Scientist: The surface this antibody Fv covers on Ectothiorhodospira thioredoxin takes in the active-site motif and the loops and helix beside it.

The target sequence is: MTDRSIDVVEADFEQEVLHSPQPVLVHFWASWCAPCTMITAILRKVTSADERDFKVVRVDTDANTSLLPRYEITGIPTLVIFKQGEVTARFVGAPSKSELMRFIDEHV

The starting design is: VH: EVQLQESGPGLVKPSQSLSLTCTVTGYSKSKLVLENWLRQLPGNKLEWMGYIYYNGLTKYNPSLKRRISITRDTSKNQFFLQLNSVTTEDTATYYCARIEAYYGSKMDYWGQGTSVTVSS VL: DIQMTQTTSSLSASLGDRVTISCRASQDISNQLNWYQQKPDGTVKLLIYYASSLHSGVPSRFSGSGSGTDYSLTISNLDQDDIATYFCQQSSSSPWTFGGGTKLEIK

Predicted structure:
Amino acid sequence: MTDRSIDVVEADFEQEVLHSPQPVLVHFWASWCAPCTMITAILRKVTSADERDFKVVRVDTDANTSLLPRYEITGIPTLVIFKQGEVTARFVGAPSKSELMRFIDEHV
Amino acid sequence: EVQLQESGPGLVKPSQSLSLTCTVTGYSKSKLVLENWLRQLPGNKLEWMGYIYYNGLTKYNPSLKRRISITRDTSKNQFFLQLNSVTTEDTATYYCARIEAYYGSKMDYWGQGTSVTVSS
Amino acid sequence: DIQMTQTTSSLSASLGDRVTISCRASQDISNQLNWYQQKPDGTVKLLIYYASSLHSGVPSRFSGSGSGTDYSLTISNLDQDDIATYFCQQSSSSPWTFGGGTKLEIK
């Protein structure tokens, strides 16, 4: 199984997300955010099983606060899809498993 | 507990600018806060006007574009509303509110509201 | 913009009753819906966020439900202190928008 999920800090965001040749799903999270833990677990399983070529990036909002106004993050969890350095979709709030899978299916 | 209080003039003449201050007191666990202005127009019409992040980034309701400015002074725990070129249609009760950003975008704390009348 | 509709503008009920207030969004808002209470003196408090999560300090007789476009606030064991106007608000898409409010009165 290939794990394509990585934790990214602000300094690496341009390289790992904006300059990625693959689509990137960015998960904005925090350790005190209980629904964020469930989303992380689902995404880890998806990246292990899914044949589509995309990358999952996790951004800790307590450690990377300057990224939040830049991408208009007003709550967590928030999922943002980047393609070719551009935001192409976002999901604000805590999706159910089925909502999360639909979001991935529709936008990756 | 976080508390917010609006202050400013209750009467403003048409074509002038409306300026309000929100003072925030109390402790917050999160650095992820958004400070908001809202107003309640006649007929129970609540309108989100805009917000400002701790780093000065703003977002405004398009209905108010070019007339609205939200600014902050973090050293005094204050943030400000300026609404330019007011008309009688801007007569409302104005609220400040804070989002502590987790589990979606919800306004956790509200000020008590301040009534503003726009008339000659 | 997402339109939020509360078709019932006024509701009258008795102490101890259970009441339900409805809110409809013009498109799917994926549970990104908040409920606020505005007392007669104008003070506003958050009651429910993310459709069904109870805000800190809010009595458990308040509950929220719904999904997609249709949401409800239920107040059980109605108390005199519940005389207020109740607003739903979507946080799914900017600009954030509110319903027109439902005024609750005790008869």
């Amino acid at each position: 199984m290939t794990d394509r999920s990585i934790d990214v800090v602000e300094a690496d965001f341009e390289q790992e997300v904006l300059h990625s040749p693959q689509p990137v799903l960015v998960h904005f999270w925090a350790s005190w955010c209980a629904p964020c833990t469930m989303i992380t677990a689902i995404l880890r399983k998806v990246t292990s099983a899914d044949e589509r070529d995309f990358k999952v990036v996790r951004v800790d909002t307590d450690a990377n606060t300057s990224l939040l106004p830049r991408y208009e993050i007003t709550g967590i969890p928030t999922l943002v899809i980047f393609k070719q350095g551009e935001v192409t979709a976002r999901f604000v709030g805590a999706p159910s498993k089925s909502e999360l899978m639909r979001f991935i299916d529709e936008h990756v | 507990e976080v508390q917010l209080q609006e202050s400013g003039p209750g009467l403003v003449k048409p074509s002038q600018s409306l300026s309000l201050t929100c003072t925030v007191t109390g402790y917050s666990k999160s650095k992820l806060v958004l400070e908001n202005w809202l107003r309640q127009l006649p007929g129970n019409k609540l309108e989100w006007m805009g917000y400002i992040y701790y780093n000065g980034l703003t977002k405004y309701n398009p209905s108010l574009k070019r007339r609205i400015s939200i600014t902050r002074d973090t050293s005094k725990n204050q943030f400000f509303l300026q609404l330019n070129s007011v008309t009688t249609e801007d007569t409302a009760t104005y609220y400040c509110a804070r989002i502590e950003a987790y589990y979606g975008s919800k306004m956790d704390y509200w000020g008590q509201g301040t009534s503003v009348t726009v008339s000659s | 913009d997402i339109q939020m509709t509360q078709t019932t503008s006024s509701l009258s009920a008795s102490l101890g009753d259970r009441v339900t207030i409805s809110c409809r969004a013009s498109q799917d808002i994926s549970n990104q819906l908040n409920w606020y209470q505005q007392k007669p003196d104008g003070t506003v408090k958050l009651l429910i966020y993310y459709a069904s999560s109870l805000h800190s300090g809010v009595p458990s007789r308040f509950s929220g439900s719904g999904s997609g476009t249709d949401y409800s606030l239920t107040i059980s064991n109605l108390d005199q202190d519940d005389i207020a106007t109740y607003f739903c608000q979507q946080s799914s898409s900017s600009p954030w928008t509110f319903g027109g409010g439902t005024k609750l009165e005790i008869k």

How do they meet, numbering each chain sequentially?

Colleague: The structures and outcomes are all computed, and no experiment supports them. Heavy-chain L34, Y51 and S105 and light-chain W96 surround target T74. CDR-H3 pairs with the backbone of target I76 and reaches W32 and P35, while CDR-H2 covers target T65 to I73. The light chain lies along target F91 to A94.

Scientist: What happens with heavy-chain K59H + light-chain Q32Y?

Colleague: That variant is a far poorer predicted binder. Heavy-chain K59 forms a salt bridge with target E72, and light-chain Q32 hydrogen-bonds to the backbone of target V92. A mostly neutral histidine and a bulky tyrosine may disrupt both, but the variant cannot be placed reliably.

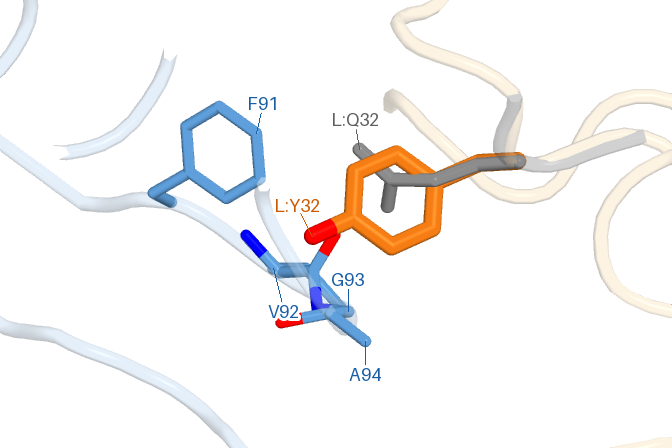
Light-chain Q32Y is overlaid on the parent's pose near target F91, V92, G93 and A94, with the old side chain gray, the new one orange and target residues blue. Here and below, any dashes link polar atoms that lie close in one sampled model; the description keeps to bonds found in a majority of the models.

Scientist: And heavy-chain Y102N + G104Y + S105D?

Colleague: Together they are expected to hurt greatly. In the parent, these CDR-H3 residues respectively touch target W32, pair with the I76 backbone and hydrogen-bond to T74. No dependable pose emerges afterward. Lost aromatic surface, crowding or the new charge could each contribute.

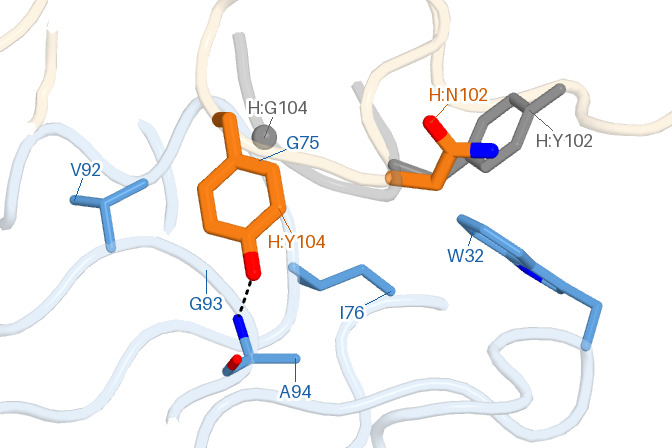
Heavy-chain Y102N + G104Y are shown with target W32, G75, I76 and V92.

Scientist: What about heavy-chain L57D?

Colleague: It is expected to help, and it enters the parent sequence. This CDR-H2 position rests against target P69 before and after. Elsewhere, heavy-chain S30 gains contact with target W32, and heavy-chain K31 with target D62 and T65, while heavy-chain Y54 lets go of T65. Aspartate might suit the positive charge of neighboring target R70, though no salt bridge appears.

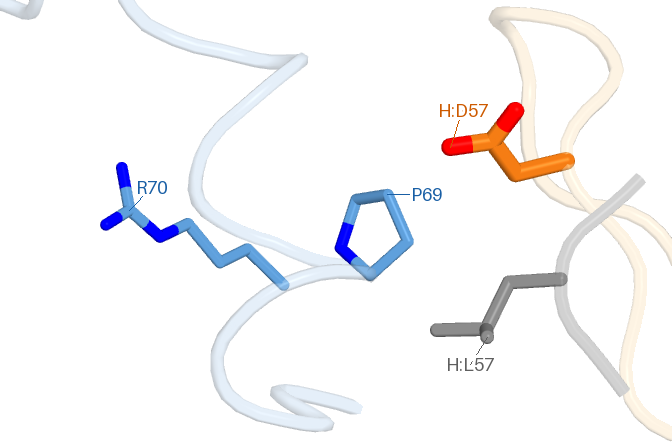
Heavy-chain L57D is shown beside target P69 and R70.

Scientist: How does heavy-chain L32Q + Y102F fare?

Colleague: It makes a much poorer predicted binder, with no trustworthy pose. Heavy-chain L32, in CDR-H1, normally nestles against target T61, L68, G75 and I76, a largely nonpolar patch that may disfavor glutamine. Heavy-chain Y102 also loses its hydroxyl beside target W32, so the effects cannot be separated.

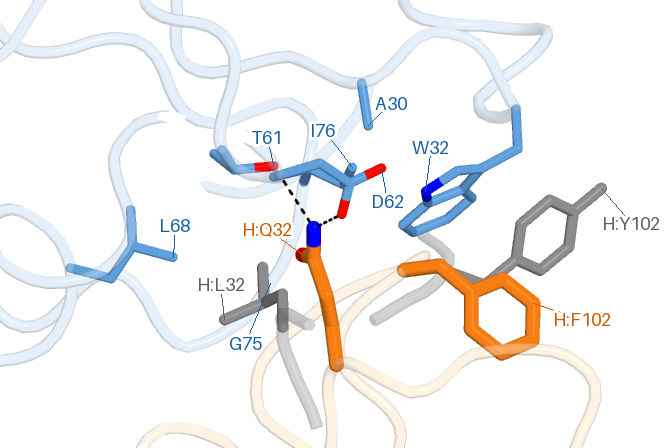
Heavy-chain L32Q + Y102F appear with target W32, T61, L68, G75 and I76.

Scientist: What does heavy-chain Y51D + I99L do?

Colleague: The pair is expected to hurt badly. Heavy-chain Y51 sits against target T74, which heavy-chain I99 only grazes. Trading the ring for a short acid plausibly uncovers the threonine and puts charge in a sheltered spot, but the new arrangement is too uncertain to tell.

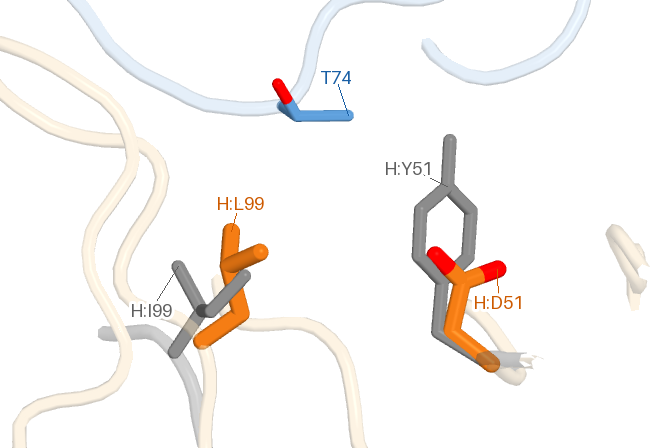
Heavy-chain Y51D + I99L are overlaid on the parent's pose around target T74.

Scientist: And heavy-chain S30A + Y54G + K106P?

Colleague: This is a better predicted binder and becomes the parent sequence. Heavy-chain A30 keeps the contact with target W32 but gives up serine's hydrogen bond to D62. The other mutated positions have no persistent target contact before or after, while heavy-chain Y103 gains target P77. Glycine and proline may favor useful loop shapes, but the contacts do not explain the gain.

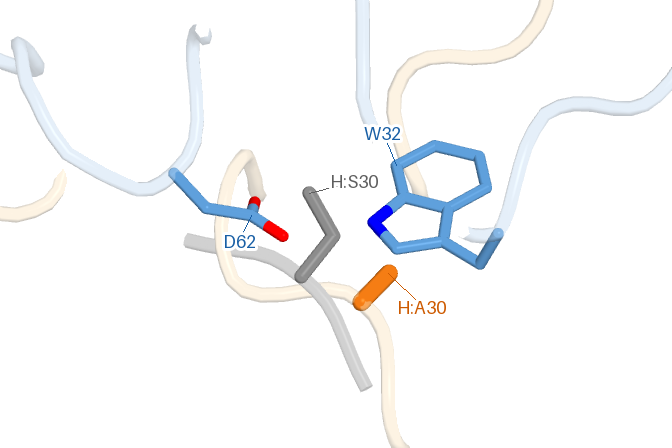
Heavy-chain S30A is shown near target W32 and D62.

Scientist: What comes of heavy-chain Y102V + S105H?

Colleague: A far poorer predicted binder. Valine touches target W32 and C33, where tyrosine spans W32 and P35. Histidine keeps a hydrogen bond to the side chain of target T74 and reaches V92, but lacks serine's bond to the T74 backbone. The new contacts apparently do not repay those losses.

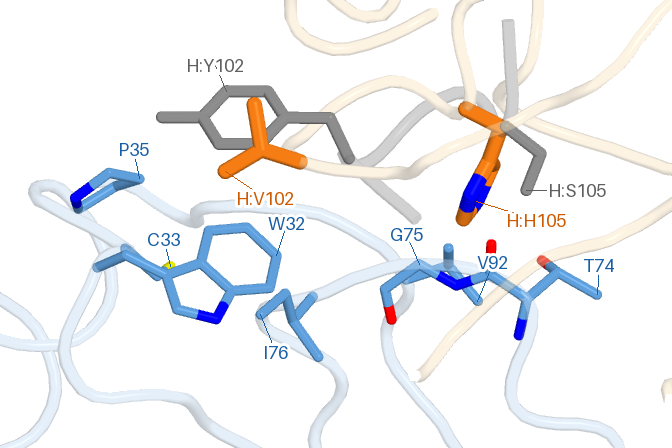
Heavy-chain Y102V + S105H appear with target W32, C33, P35, T74 and V92.

Scientist: How about heavy-chain A101M + light-chain W96N?

Colleague: These mutations are expected to help, and both join the parent sequence. Methionine retains alanine's backbone pairing with target I76 and adds packing against T74, which light-chain position 96 stops touching. Heavy-chain S105 also loses its bond to that threonine's side chain. Flexible methionine may take over from tryptophan in covering T74, though neither mutation is tested alone.

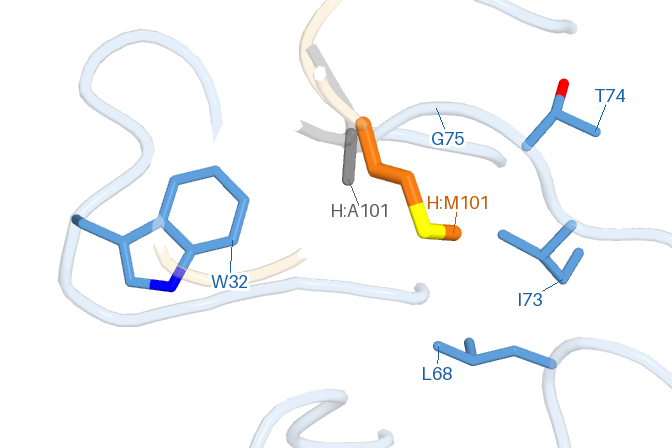
Heavy-chain A101M is shown with target W32, L68, I73, T74 and G75.

Scientist: What happens with heavy-chain L34A + D57E + Y103L?

Colleague: They are expected to hurt considerably. Alanine no longer reaches target T74, while glutamate still meets P69. Heavy-chain Y103 contacts target P35, P77, G93 and A94 and pairs with the I76 backbone, whereas leucine keeps only G93. The lost packing seems the likeliest cause.

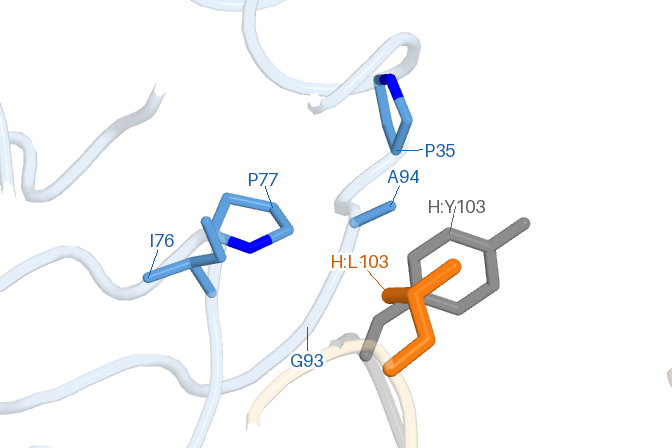
Heavy-chain Y103L is shown among target P35, I76, P77, G93 and A94.

Scientist: And heavy-chain K31I?

Colleague: That gives a poorer predicted binder. The CDR-H1 lysine lies against target W32, while isoleucine makes no lasting contact. A long, flexible side chain probably follows the indole ring more easily than a short, branched one, so added hydrophobicity is not enough.

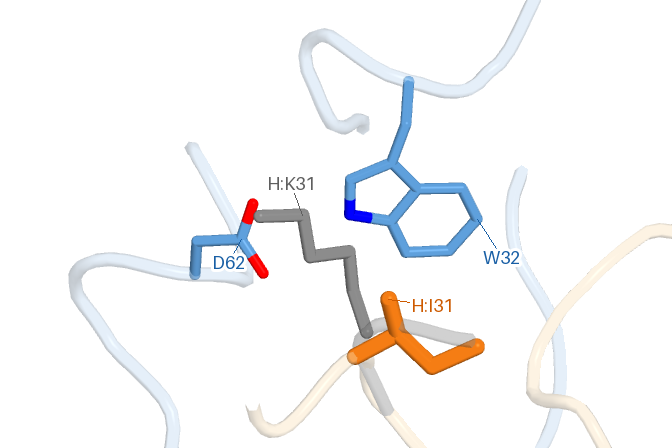
Heavy-chain K31I appears beside target W32 and D62.

Scientist: What does heavy-chain Y103G do?

Colleague: This mutation alone is expected to hurt greatly. Backbone pairing with target I76 survives, but the ring's contacts with P35, P77, G93 and A94 vanish. Light-chain Y50 also loses target A94, and heavy-chain S105 its bond to the target T74 backbone. That suggests the ring both fills this patch and steadies its neighbors.

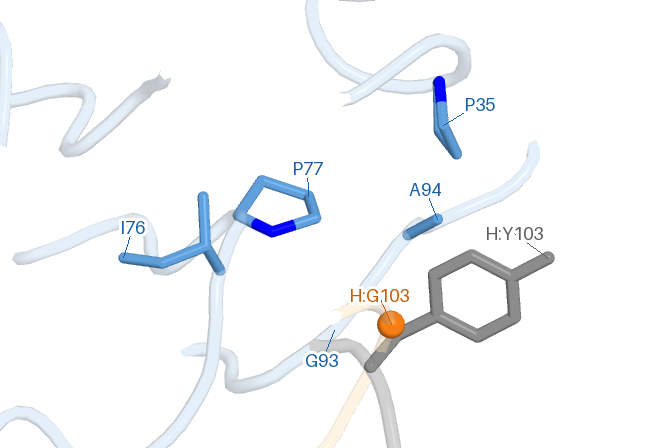
Heavy-chain Y103G is shown among target P35, I76, P77, G93 and A94.

Scientist: How does heavy-chain M101Y + Y103I + S105R fare?

Colleague: It is a much poorer predicted binder, and its position on the target is unresolved. In the parent, heavy-chain M101 and S105 both meet target T74, where larger residues may not fit. Isoleucine also removes the ring lying against target P35 and P77.

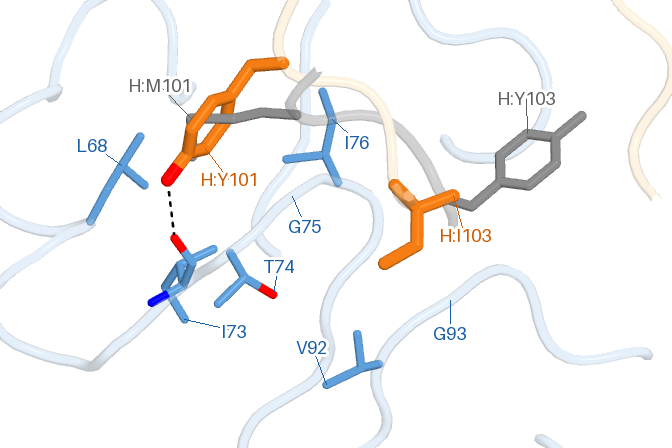
Heavy-chain M101Y + Y103I appear with target I73, T74, G75, I76 and G93.

Scientist: What about heavy-chain K59H + E100Q?

Colleague: The combination is expected to hurt. Lysine's salt bridge with target E72 dwindles to a glancing histidine contact, and heavy-chain position 100 loses its faint touch on target T74. The missing charge pair is a plausible reason, although K59H never appears alone.

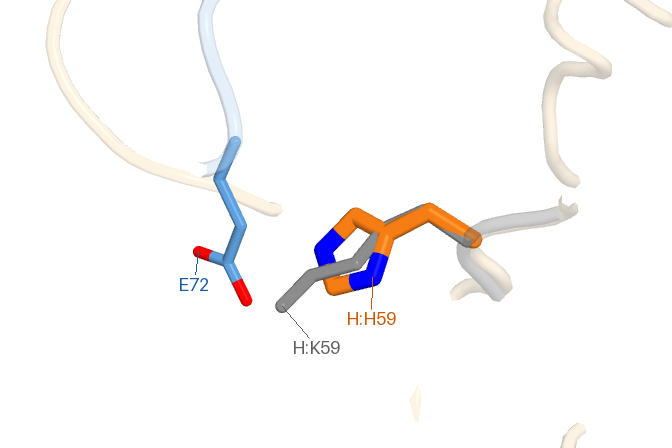
Heavy-chain K59H is shown beside target E72.

Scientist: And heavy-chain K31W + L34F?

Colleague: The result is a far poorer predicted binder. The original lysine meets target W32, and the leucine meets target T74. Rigid aromatic replacements may crowd either site, but without a credible pose that remains conjecture.

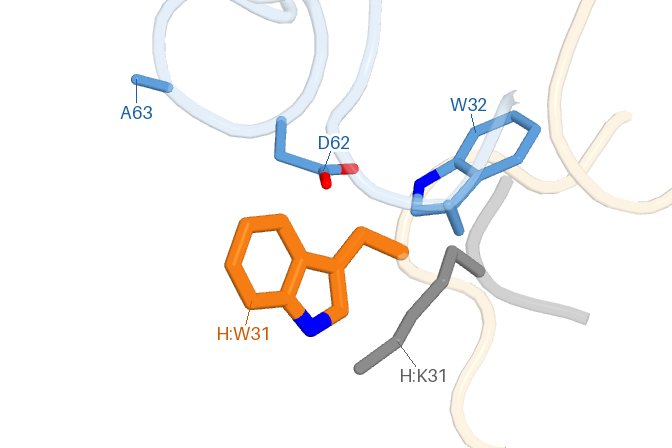
Heavy-chain K31W is overlaid on the parent's pose near target W32, D62 and A63.

Scientist: What comes of heavy-chain L32V + Y51I?

Colleague: They are expected to hurt severely. Leucine's packing against target W32 and T61 shrinks to a brush with W32, and isoleucine scarcely reaches T74, which tyrosine covers. Heavy-chain I99 and M101 gain contacts, but the salt bridge to target E72 breaks, and heavy-chain Y103 loses target P77 and G93. The smaller side chains may let the interface shift.

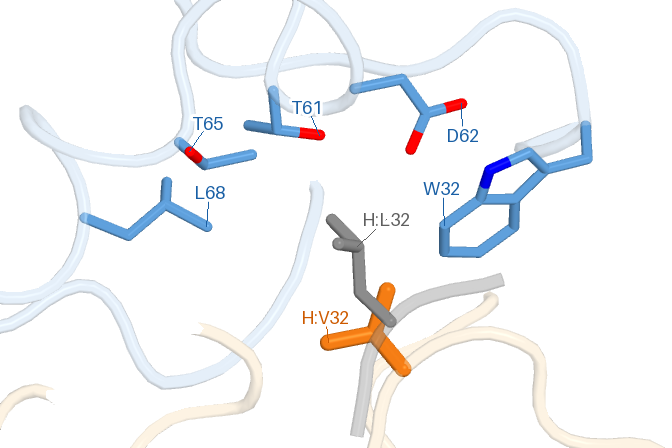
Heavy-chain L32V is shown with target W32, T61, D62, T65 and L68.

Scientist: How about heavy-chain L34F + Y102L?

Colleague: This variant is a much poorer predicted binder, with no reliable placement. Phenylalanine may be too bulky where leucine meets target T74, and the new leucine may be too small to replace tyrosine across target W32, C33 and P35.

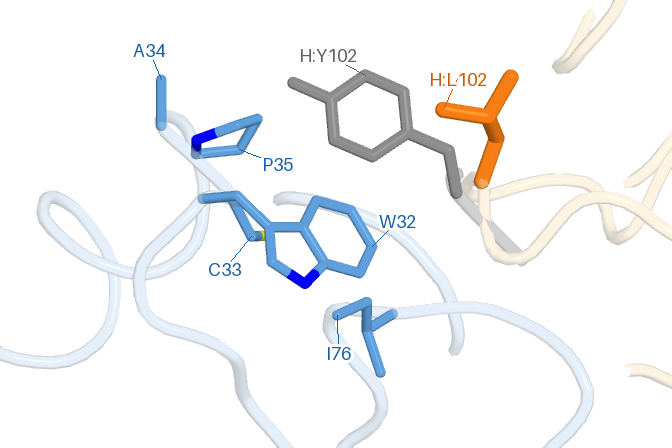
Heavy-chain Y102L appears with target W32, C33, A34, P35 and I76.

Scientist: Which design is best overall?

Colleague: The one carrying heavy-chain S30A + Y54G + L57D + A101M + K106P and light-chain W96N. It is a far better predicted binder than the start, with a confidently modelled interface.

Its sequence is: VH: EVQLQESGPGLVKPSQSLSLTCTVTGYSKAKLVLENWLRQLPGNKLEWMGYIYGNGDTKYNPSLKRRISITRDTSKNQFFLQLNSVTTEDTATYYCARIEMYYGSPMDYWGQGTSVTVSS VL: DIQMTQTTSSLSASLGDRVTISCRASQDISNQLNWYQQKPDGTVKLLIYYASSLHSGVPSRFSGSGSGTDYSLTISNLDQDDIATYFCQQSSSSPNTFGGGTKLEIK

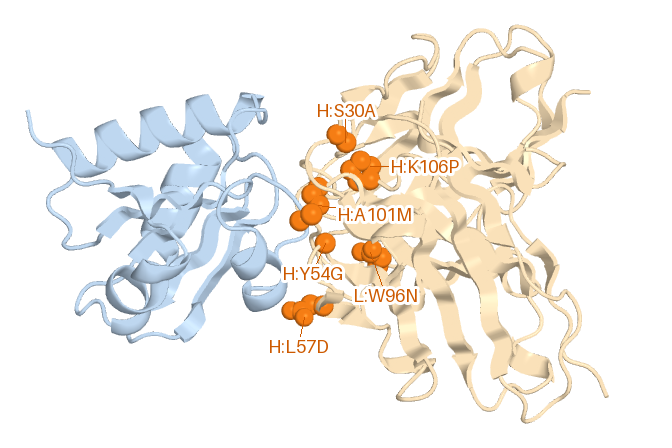
The whole final complex shows the target in pale blue, the binder in pale orange and the side chains that differ from the start as orange spheres.

Scientist: So what does this target want from a binder?

Colleague: The predictions favor a CDR-H3 that pairs with the backbone of target I76 and lays aromatic rings beside the active site. The clearest case is heavy-chain Y103, against target P35, P77, G93 and A94. Heavy-chain Y102 covers target W32, C33 and P35, and the long aliphatic portions of heavy-chain K31 and L32 also meet that tryptophan.

Around target T74, they favor nonpolar or aromatic packing from heavy-chain L34, Y51 and M101, with small, polar S105 bonding to the target backbone. At the edges, they favor heavy-chain D57 by target P69 and positive heavy-chain K59 opposite target E72, while light-chain Q32 and Y50 cover target V92 to A94.

They disfavor removing the CDR-H3 rings, shortening the side chains on target W32, losing the E72 salt bridge, and adding charge or further rings around T74. Most of that evidence comes from combined mutations, and only heavy-chain positions 31, 57 and 103 are tested singly.